The target, the core-binding domain of tyrosine recombinase EUBREC_2677 from Agathobacter rectalis: NNLQTHISSYLEYCLAQKRLDEKTIKAYRIDLIQFYNEISISDPCKIASYDLEKYIEKMHLKYKPKSVRRKIASIKAFFHYLE

The starting antibody Fv: VH: EVKLVESEGGLVQPGSSMKFSCTASGFIYRFDEMAWVRQVPGKGLEWVANIDLIHGLADYLDSLKSRFIISRDNAKNILYLQMSSLKSEDTATYYCARLPMFQNFLYWGQGTTLTVSS VL: DIVMTQSQKFMSTSVGDRVSVTCKASQNILNYLAWYQQKPGQSPKALIYSASNRDSGVPDRFTGSGSGTDFTLTINNVQSEDLAYFCQQWDETSITFGGGTKLEIK

Computed backbone of the complex, before any changes:
């Protein structure tokens, strides 16, 4: 249950689906890599709502609200894939 | 560790064109990116361009995008930099680099030197 | 563009010393900072990613710290080579580097 492995599997899944354009896949990759580098929890099953709320607060320190909403959507899509 | 080897550098005149290649040995994950970074004497390091390996989407230093083209041949594991309308300020050591998907830093090749002088 | 400033271009030190190399970002970059070492005549080598994580094989005498705009690379037990250290930030659209800090060993 390595977060790194799950992100890789998700992005491979997105590529195989061929439903998303190349810029969207790149945006997901960037967003999930940023999430991976910031969060210290390696088991995605251990990541709670509180952890995500703290991550979002950090994103607002650097990014505009529209960008943060897009990054949240990327992360939510990832966690939906893991369900 | 992936090994990156750049093609031979050279001395060219202003206005000339030059193409560098970079051969990668070892495994490169297709979600990694590849990049060119140059080290200008006296000025330090400057990002030139990077390219995603899946779709070939490239980003460039704005001042270079009209003259420089990054590209790749995934089957041969070769990264290219096509440079046109070369100027004396393009004199630098050019490094091929790999940007691993999960780290926000670069693994560098050995470097190749371009000198643009009359 | 985000400007990365290493205010000390040269630092004099002695073998065995502890030195701190600093890097300032012109705007908040969270922890998206890397450090590189460059020996004379060689390409840069990766040391630290995400402000504080050592790359595989990097000795623990190298420690990265900081977040936001102020970052530090601490080098314990300085060795006898003239070496340069560079910081680097990465955002979604660009990569920029600090100007570098060279250690001059007495």
């Amino acid at each position: 249950n390595n977060l790194q492995t799950h992100i890789s599997s998700y992005l491979e899944y997105c590529l195989a689906q061929k439903r998303l354009d190349e810029k969207t896949i790149k945006a997901y990759r960037i967003d999930l890599i940023q999430f991976y580098n910031e969060i210290s929890i390696s088991d995605p099953c251990k990541i709670a709502s509180y952890d995500l709320e703290k991550y979002i607060e950090k994103m607002h320190l650097k990014y505009k609200p529209k960008s943060v909403r897009r990054k949240i959507a990327s992360i939510k899509a990832f966690f939906h894939y893991l369900e | 560790e992936v090994k990156l080897v750049e093609s031979e550098g050279g001395l060219v005149q202003p206005g000339s064109s030059m193409k560098f290649s970079c051969t990668a040995s070892g495994f490169i994950y297709r979600f990694d990116e590849m990049a060119w970074v140059r080290q200008v004497p006296g000025k330090g390091l400057e990002w030139v361009a990077n390219i995603d390996l899946i779709h070939g989407l490239a980003d460039y230093l704005d001042s270079l995008k009209s003259r420089f083209i990054i590209s790749r041949d995934n089957a041969k594991n070769i990264l290219y930099l096509q440079m046109s309308s070369l100027k004396s300020e393009d004199t630098a050591t050019y490094y091929c680099a790999r940007l691993p998907m999960f780290q926000n830093f670069l693994y560098w090749g050995q470097g190749t030197t371009l000198t643009v002088s009359s | 563009d985000i400007v990365m400033t290493q205010s000390q271009k040269f630092m004099s030190t002695s073998v065995g010393d502890r030195v701190s190399v600093t890097c300032k970002a012109s705007q908040n970059i969270l922890n998206y900072l890397a450090w590189y070492q460059q020996k004379p005549g060689q390409s840069p080598k990766a040391l630290i990613y995400s402000a504080s994580n050592r790359d595989s094989g990097v000795p623990d005498r190298f420690t990265g710290s900081g977040s936001g705009t102020d970052f530090t690379l601490t080098i314990n037990n300085v060795q006898s080579e003239d070496l340069a250290y560079f910081c680097q930030q990465w955002d979604e659209t660009s990569i920029t580097f600090g100007g570098g800090t060279k250690l001059e060993i007495k």

Binder residues carry H: for the heavy chain or L: for the light, numbered sequentially along each chain, and unprefixed residues belong to the target. The site is mostly helical, with the heavy chain covering residues between Q4 and Y36, and the light chain those between I30 and K71.

All structures and effects here come from computed models of the complex, not from measurement. Each mutant is built on and compared with the reference, the best design so far.

What do H:F31W and H:H55E do to the strength of the complex? They are predicted to weaken it. In CDR-H1, tryptophan keeps phenylalanine's packing on L11, L15 and R29, reaches I25 and hydrogen-bonds to E12. In CDR-H2, however, glutamate loses histidine's contact with I25 and sets a negative charge beside E22, a plausible source of repulsion.

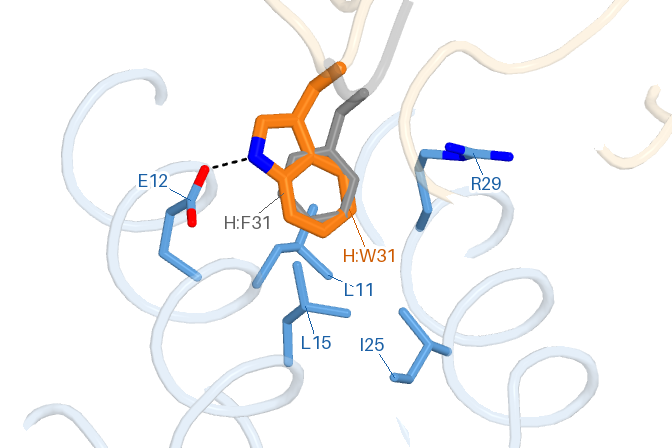
H:F31W among L11, E12, L15, I25 and R29, with the old side chain gray, the new one orange and target residues blue. Each close-up shows one of several predicted models, with close polar atoms joined by dashes; the text counts only contacts that most of the models share.

How do H:F31I, H:E33R, L:S50G and L:D91E change affinity for the target? They are predicted to lower it sharply. The model cannot place this mutant reliably, so only the old contacts offer clues. H:E33 forms a salt bridge with R29, which arginine would likely repel. The edits also remove an aromatic ring from L11 and L15, and the serine that hydrogen-bonds to N37.

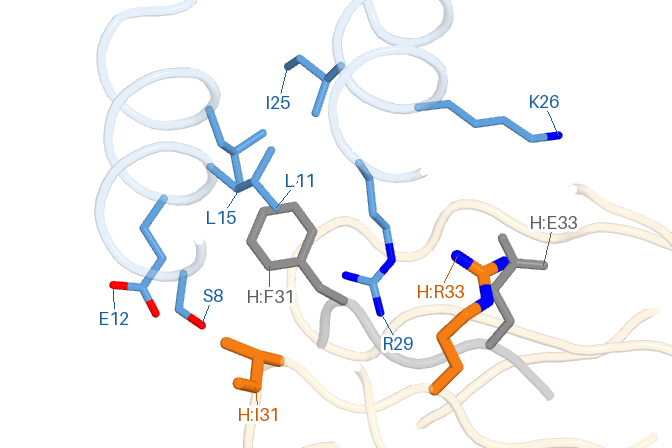
H:F31I and H:E33R near L11, L15 and R29.

Do H:Y29R and L:N31Y make this binder stickier? No, it is modelled as far less sticky. H:Y29 only grazes S8 and E12, and arginine finds no lasting partner. In CDR-L1, tyrosine replaces asparagine's hydrogen bond to E38 with packing, while L:Y32 picks up a bond to E38. These modest shifts do not explain so large a drop.

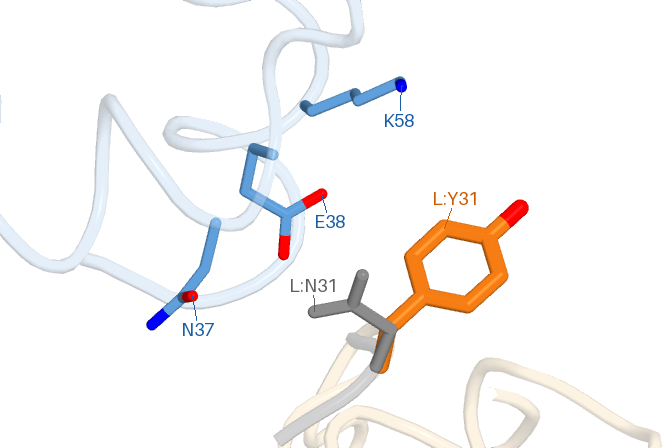
L:N31Y beside N37 and E38.

With H:N104L and L:E92D, which way does binding move? Upward, in the prediction. Asparagine in CDR-H3 has no steady contact, whereas leucine packs on I33 and N37, plausibly covering exposed hydrophobic surface. In CDR-L3, the shorter aspartate gives up the salt bridge to R70, keeps the one to K71 and hydrogen-bonds to Q34 and Y63. Either edit could help, and both enter the reference.

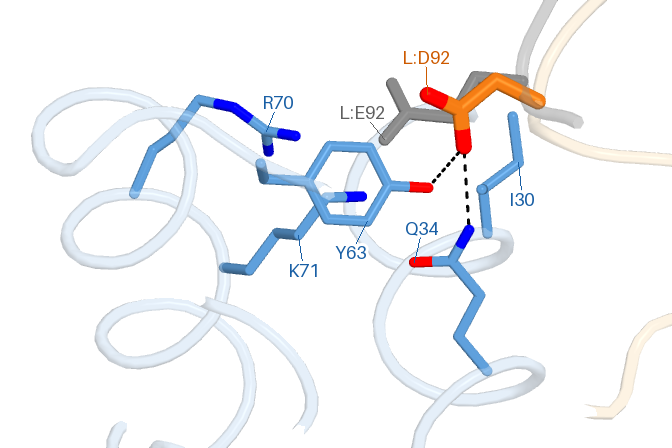
L:E92D with Q34, Y63, R70 and K71.

Is the mutant with H:E33D and L:N31K worse at binding than the reference? No, the two are predicted to be comparable. Aspartate preserves the salt bridge to R29, though not the packing. Lysine keeps a hydrogen bond to the N37 backbone and packs on E38. The main polar links survive, and the reference stays as it is.

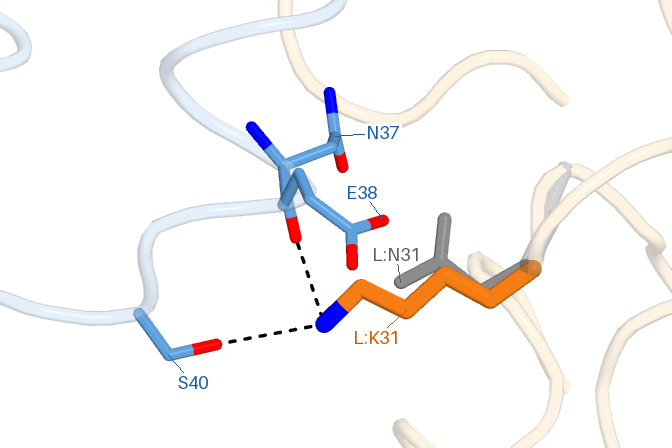
L:N31K near N37, E38 and S40.

Would adopting H:Q103K, L:Y32T, L:N53K and L:W90F improve our binder? Yes, a computed improvement, and all four carry forward. Neither lysine makes steady contact, and the smaller threonine and phenylalanine give up packing on Q34, E38 and I30. L:L30 and L:N31 now pack on E38, so trimming bulk may let CDR-L1 settle differently, but the contacts do not clearly explain the gain.

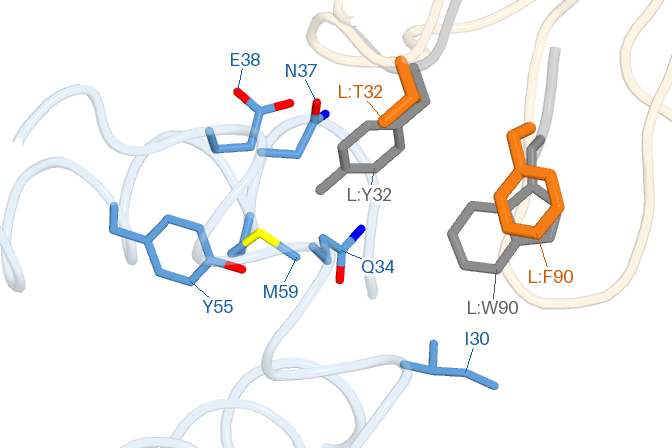
L:Y32T and L:W90F near I30, Q34, N37 and E38.

What do H:P100L and L:N31H do to the strength of the complex? They strengthen it in the model, and both join the reference. Position H:100 makes no steady contact before or after. Histidine drops asparagine's hydrogen bonds to N37 but adds a side-chain bond to E38, a natural partner for its ring NH. L:L30 also reaches L61, while L:D91 loses a salt bridge to K62. Neither edit can be credited alone.

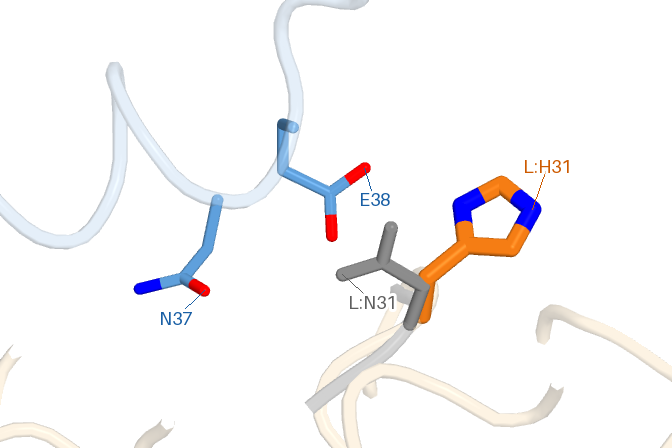
L:N31H beside N37 and E38.

How do H:Y29G and H:R30S change affinity? Predicted affinity falls steeply. H:Y29 hydrogen-bonds to S8 in the reference, and H:R30 forms a salt bridge with E12. Glycine and serine keep neither link. Packing on L15, I7 and I33 also thins, suggesting that this part of CDR-H1 steadies the wider heavy-chain interface.

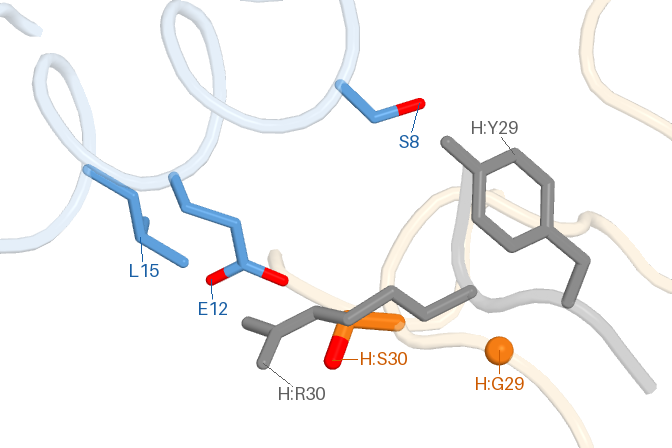
H:R30S and H:Y29G near S8, E12 and L15.

Do H:L57W, H:F102H, H:K103N and H:L104D make the binder stickier? No, it is predicted to be much less sticky, and its position on the target is uncertain. H:F102 and H:L104 cover I7, I33 and Y36 between them, a greasy patch that probably suits histidine and aspartate poorly. Tryptophan may also crowd leucine's place against E22, K23 and K26.

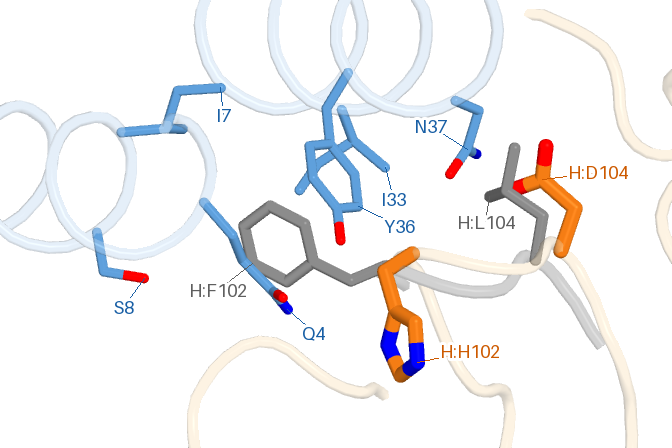
H:F102H and H:L104D near I7, I33, Y36 and N37.

In which direction do L:L30I and L:F90Y shift binding? Downward, according to the model. Leucine packs on E38, K58, L61 and K62, while isoleucine, which branches nearer the backbone, misses L61. L:H31 also loses its backbone bond to E38. Tyrosine's new backbone bond to K62 apparently does not compensate.

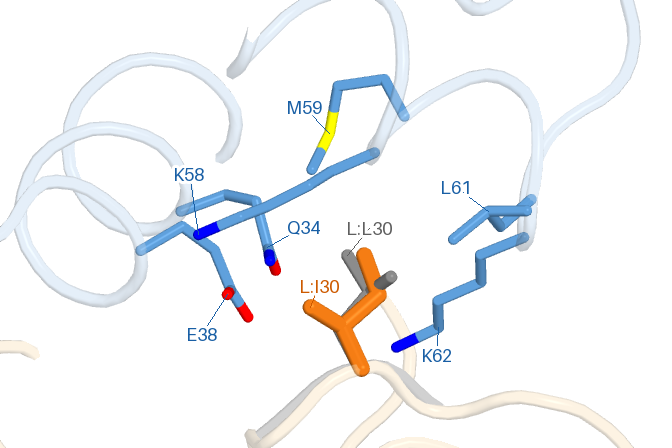
L:L30I among E38, K58, L61 and K62.

Does the mutant with H:I54T, H:L57Y, L:L30M and L:F90Y bind worse than the reference? Yes, far worse in the prediction. Threonine still touches L15, but H:Y57 keeps only K26, losing E22 and K23. Methionine reaches Q34 and M59 but leaves L61, and L:Y90 has no steady partner. Lost packing in both chains may add up.

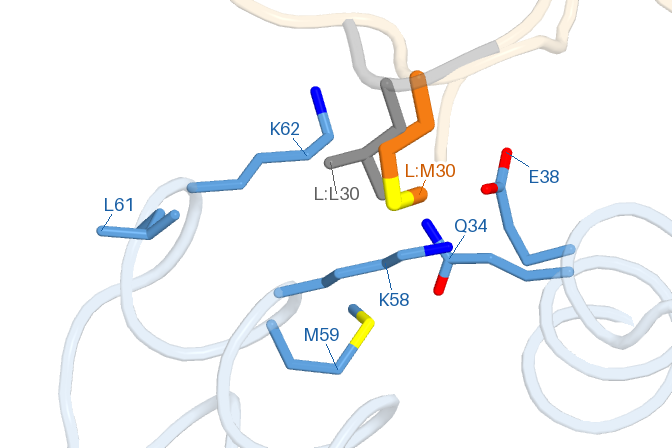
L:L30M among Q34, E38, M59, L61 and K62.

Would switching to H:L104D and L:L30F improve the binder? No, it is a large predicted setback. Aspartate only brushes I33 and N37, where leucine packs, and a charge is a poor match for the hydrophobic I33. Phenylalanine trades L61 for M59, and L:D92 loses its bond to Y63 while gaining a salt bridge to R70.

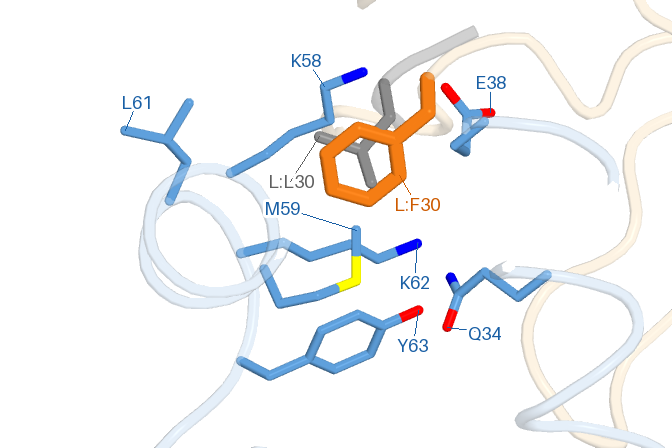
L:L30F near E38, M59, L61 and K62.

What do H:F102L and L:N28M do to the strength of the complex? The model has them weakening it. Leucine retains Q4, I33 and Y36 but misses I7, which the larger ring reaches, and H:L104 slips off I33. Methionine keeps L61 and adds a backbone bond to K62, so poorer coverage by CDR-H3 seems the likelier cause.

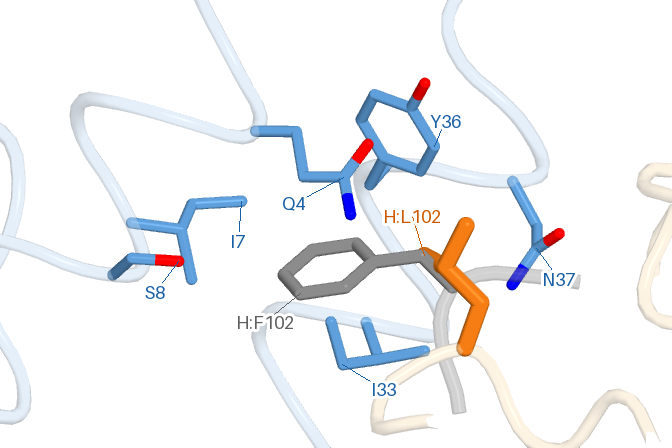
H:F102L among Q4, I7, I33 and Y36.

How do L:L30Q and L:H31K change affinity? They are expected to lower it. Polar glutamine keeps only E38, leaving L61 and the side chains of K58 and K62. Lysine packs on E38 but loses histidine's side-chain hydrogen bond and forms no salt bridge in its place. An opposite charge nearby does not guarantee pairing.

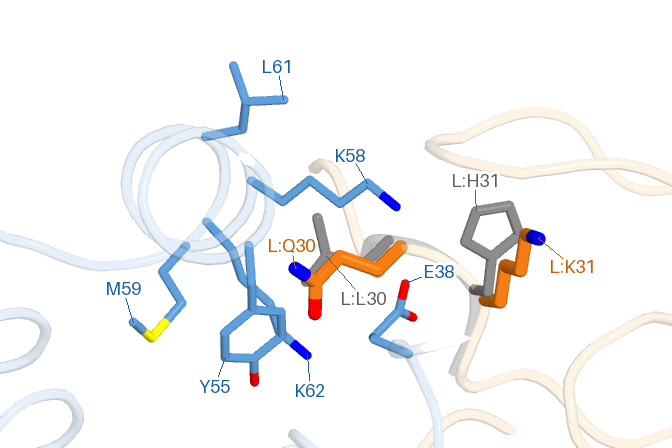
L:L30Q and L:H31K near E38, K58, L61 and K62.

Do H:K103L and H:L104V make the binder stickier? No, it is computed to be less sticky. The new leucine reaches I33, where lysine merely brushes N37, but valine holds neither I33 nor N37. H:F102 also loses I7 and I33. Position H:104 seems to need length as well as hydrophobicity.

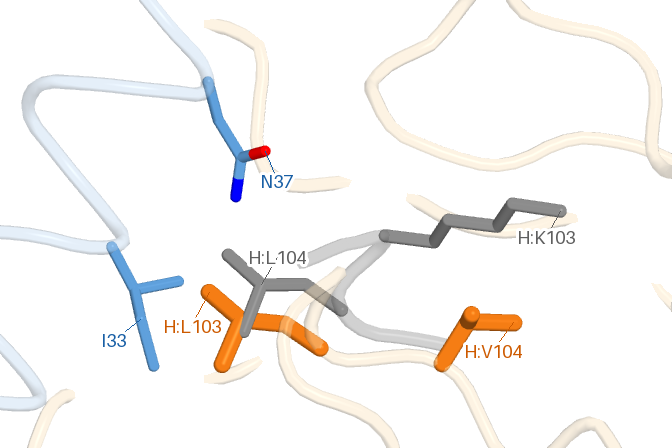
H:L104V and H:K103L beside I33 and N37.

Which way does binding go with H:F31W and L:I29N? Predicted binding deteriorates. Tryptophan again adds I25 and a hydrogen bond to E12, and asparagine gains Y63 where isoleucine only skims K62. Yet H:R30 stops packing on E12, and L:L30 loses E38 and L61. The new contacts may come at their neighbors' expense, though neither edit is tested alone.

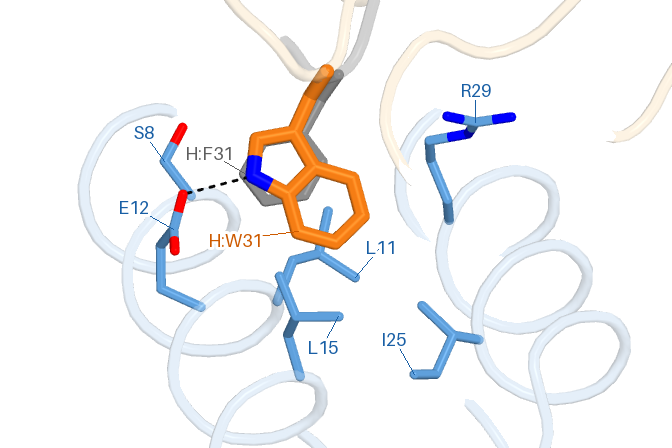
H:F31W with L11, E12, L15, I25 and R29.

Is the mutant with L:I29K and L:D92L worse at binding than the reference? Yes, it is modelled as much worse, with no dependable binding geometry. Despite lying near D31, L:D92 hydrogen-bonds to Q34 and Y63 and pairs with K71, links that leucine's side chain cannot make. Lysine could also put a positive charge near K62.

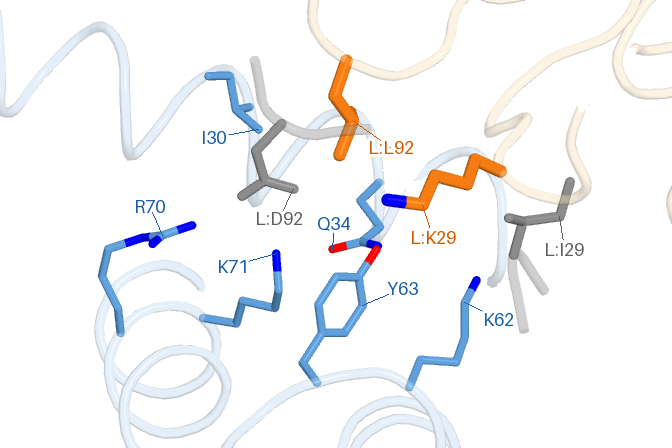
L:D92L and L:I29K near Q34, K62, Y63 and K71.

Would taking up L:I29V, L:L30I, L:S50E and L:D91E improve the binder? No, the prediction is a major setback, without a trustworthy complex to inspect. Isoleucine missed L61 earlier, and glutamate replaces the small serine bonded to N37, possibly bringing like charge toward E38. The cause remains uncertain.

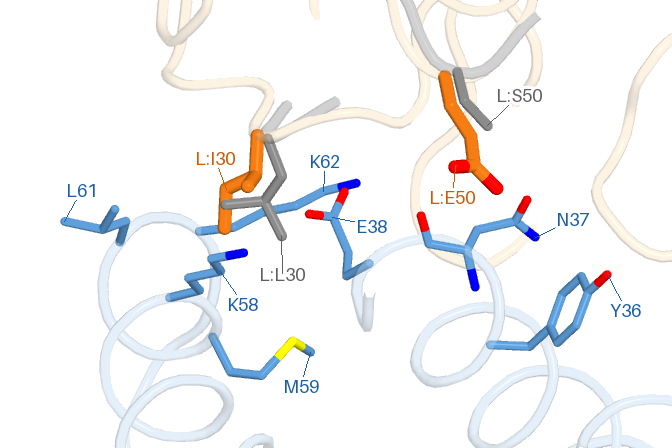
L:L30I and L:S50E near N37, E38 and L61, with the mutant laid onto the earlier design's pose.

Which design comes out best? The seventh mutant, which carries H:P100L, H:Q103K, H:N104L, L:N31H, L:Y32T, L:N53K, L:W90F and L:E92D. It has a confidently modelled interface and is predicted to bind far better than the start.

Its sequence: VH: EVKLVESEGGLVQPGSSMKFSCTASGFIYRFDEMAWVRQVPGKGLEWVANIDLIHGLADYLDSLKSRFIISRDNAKNILYLQMSSLKSEDTATYYCARLLMFKLFLYWGQGTTLTVSS VL: DIVMTQSQKFMSTSVGDRVSVTCKASQNILHTLAWYQQKPGQSPKALIYSASKRDSGVPDRFTGSGSGTDFTLTINNVQSEDLAYFCQQFDDTSITFGGGTKLEIK

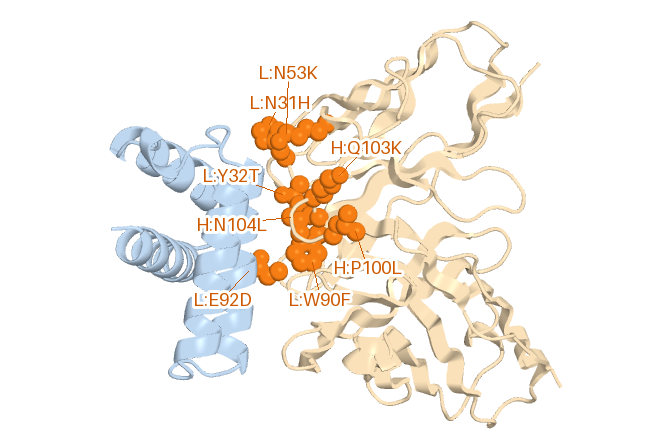
The whole final complex, with the target pale blue, the binder pale orange and side chains that differ from the start as orange spheres.

What does this target want from a binder? The predictions favor hydrophobic packing bordered by matched polar groups, although edits always come in groups and single-position preferences are inferences. The packing comes from phenylalanine at H:31 against L11 and L15, phenylalanine at H:102 and leucine at H:104 over I7, I33 and Y36, leucine at H:57 along E22, K23 and K26, and leucine at L:30 reaching L61.

Around these, the models favor tyrosine at H:29 for S8, arginine at H:30 for E12, an acid at H:33 for R29, histidine at L:31 for E38, serine at L:50 for N37, and aspartate at L:92 for Q34, Y63 and K71. They argue against like charges facing E22 or R29, acidic or shortened side chains at H:104, reshaping L:30, and extra contacts that displace those of a neighbor.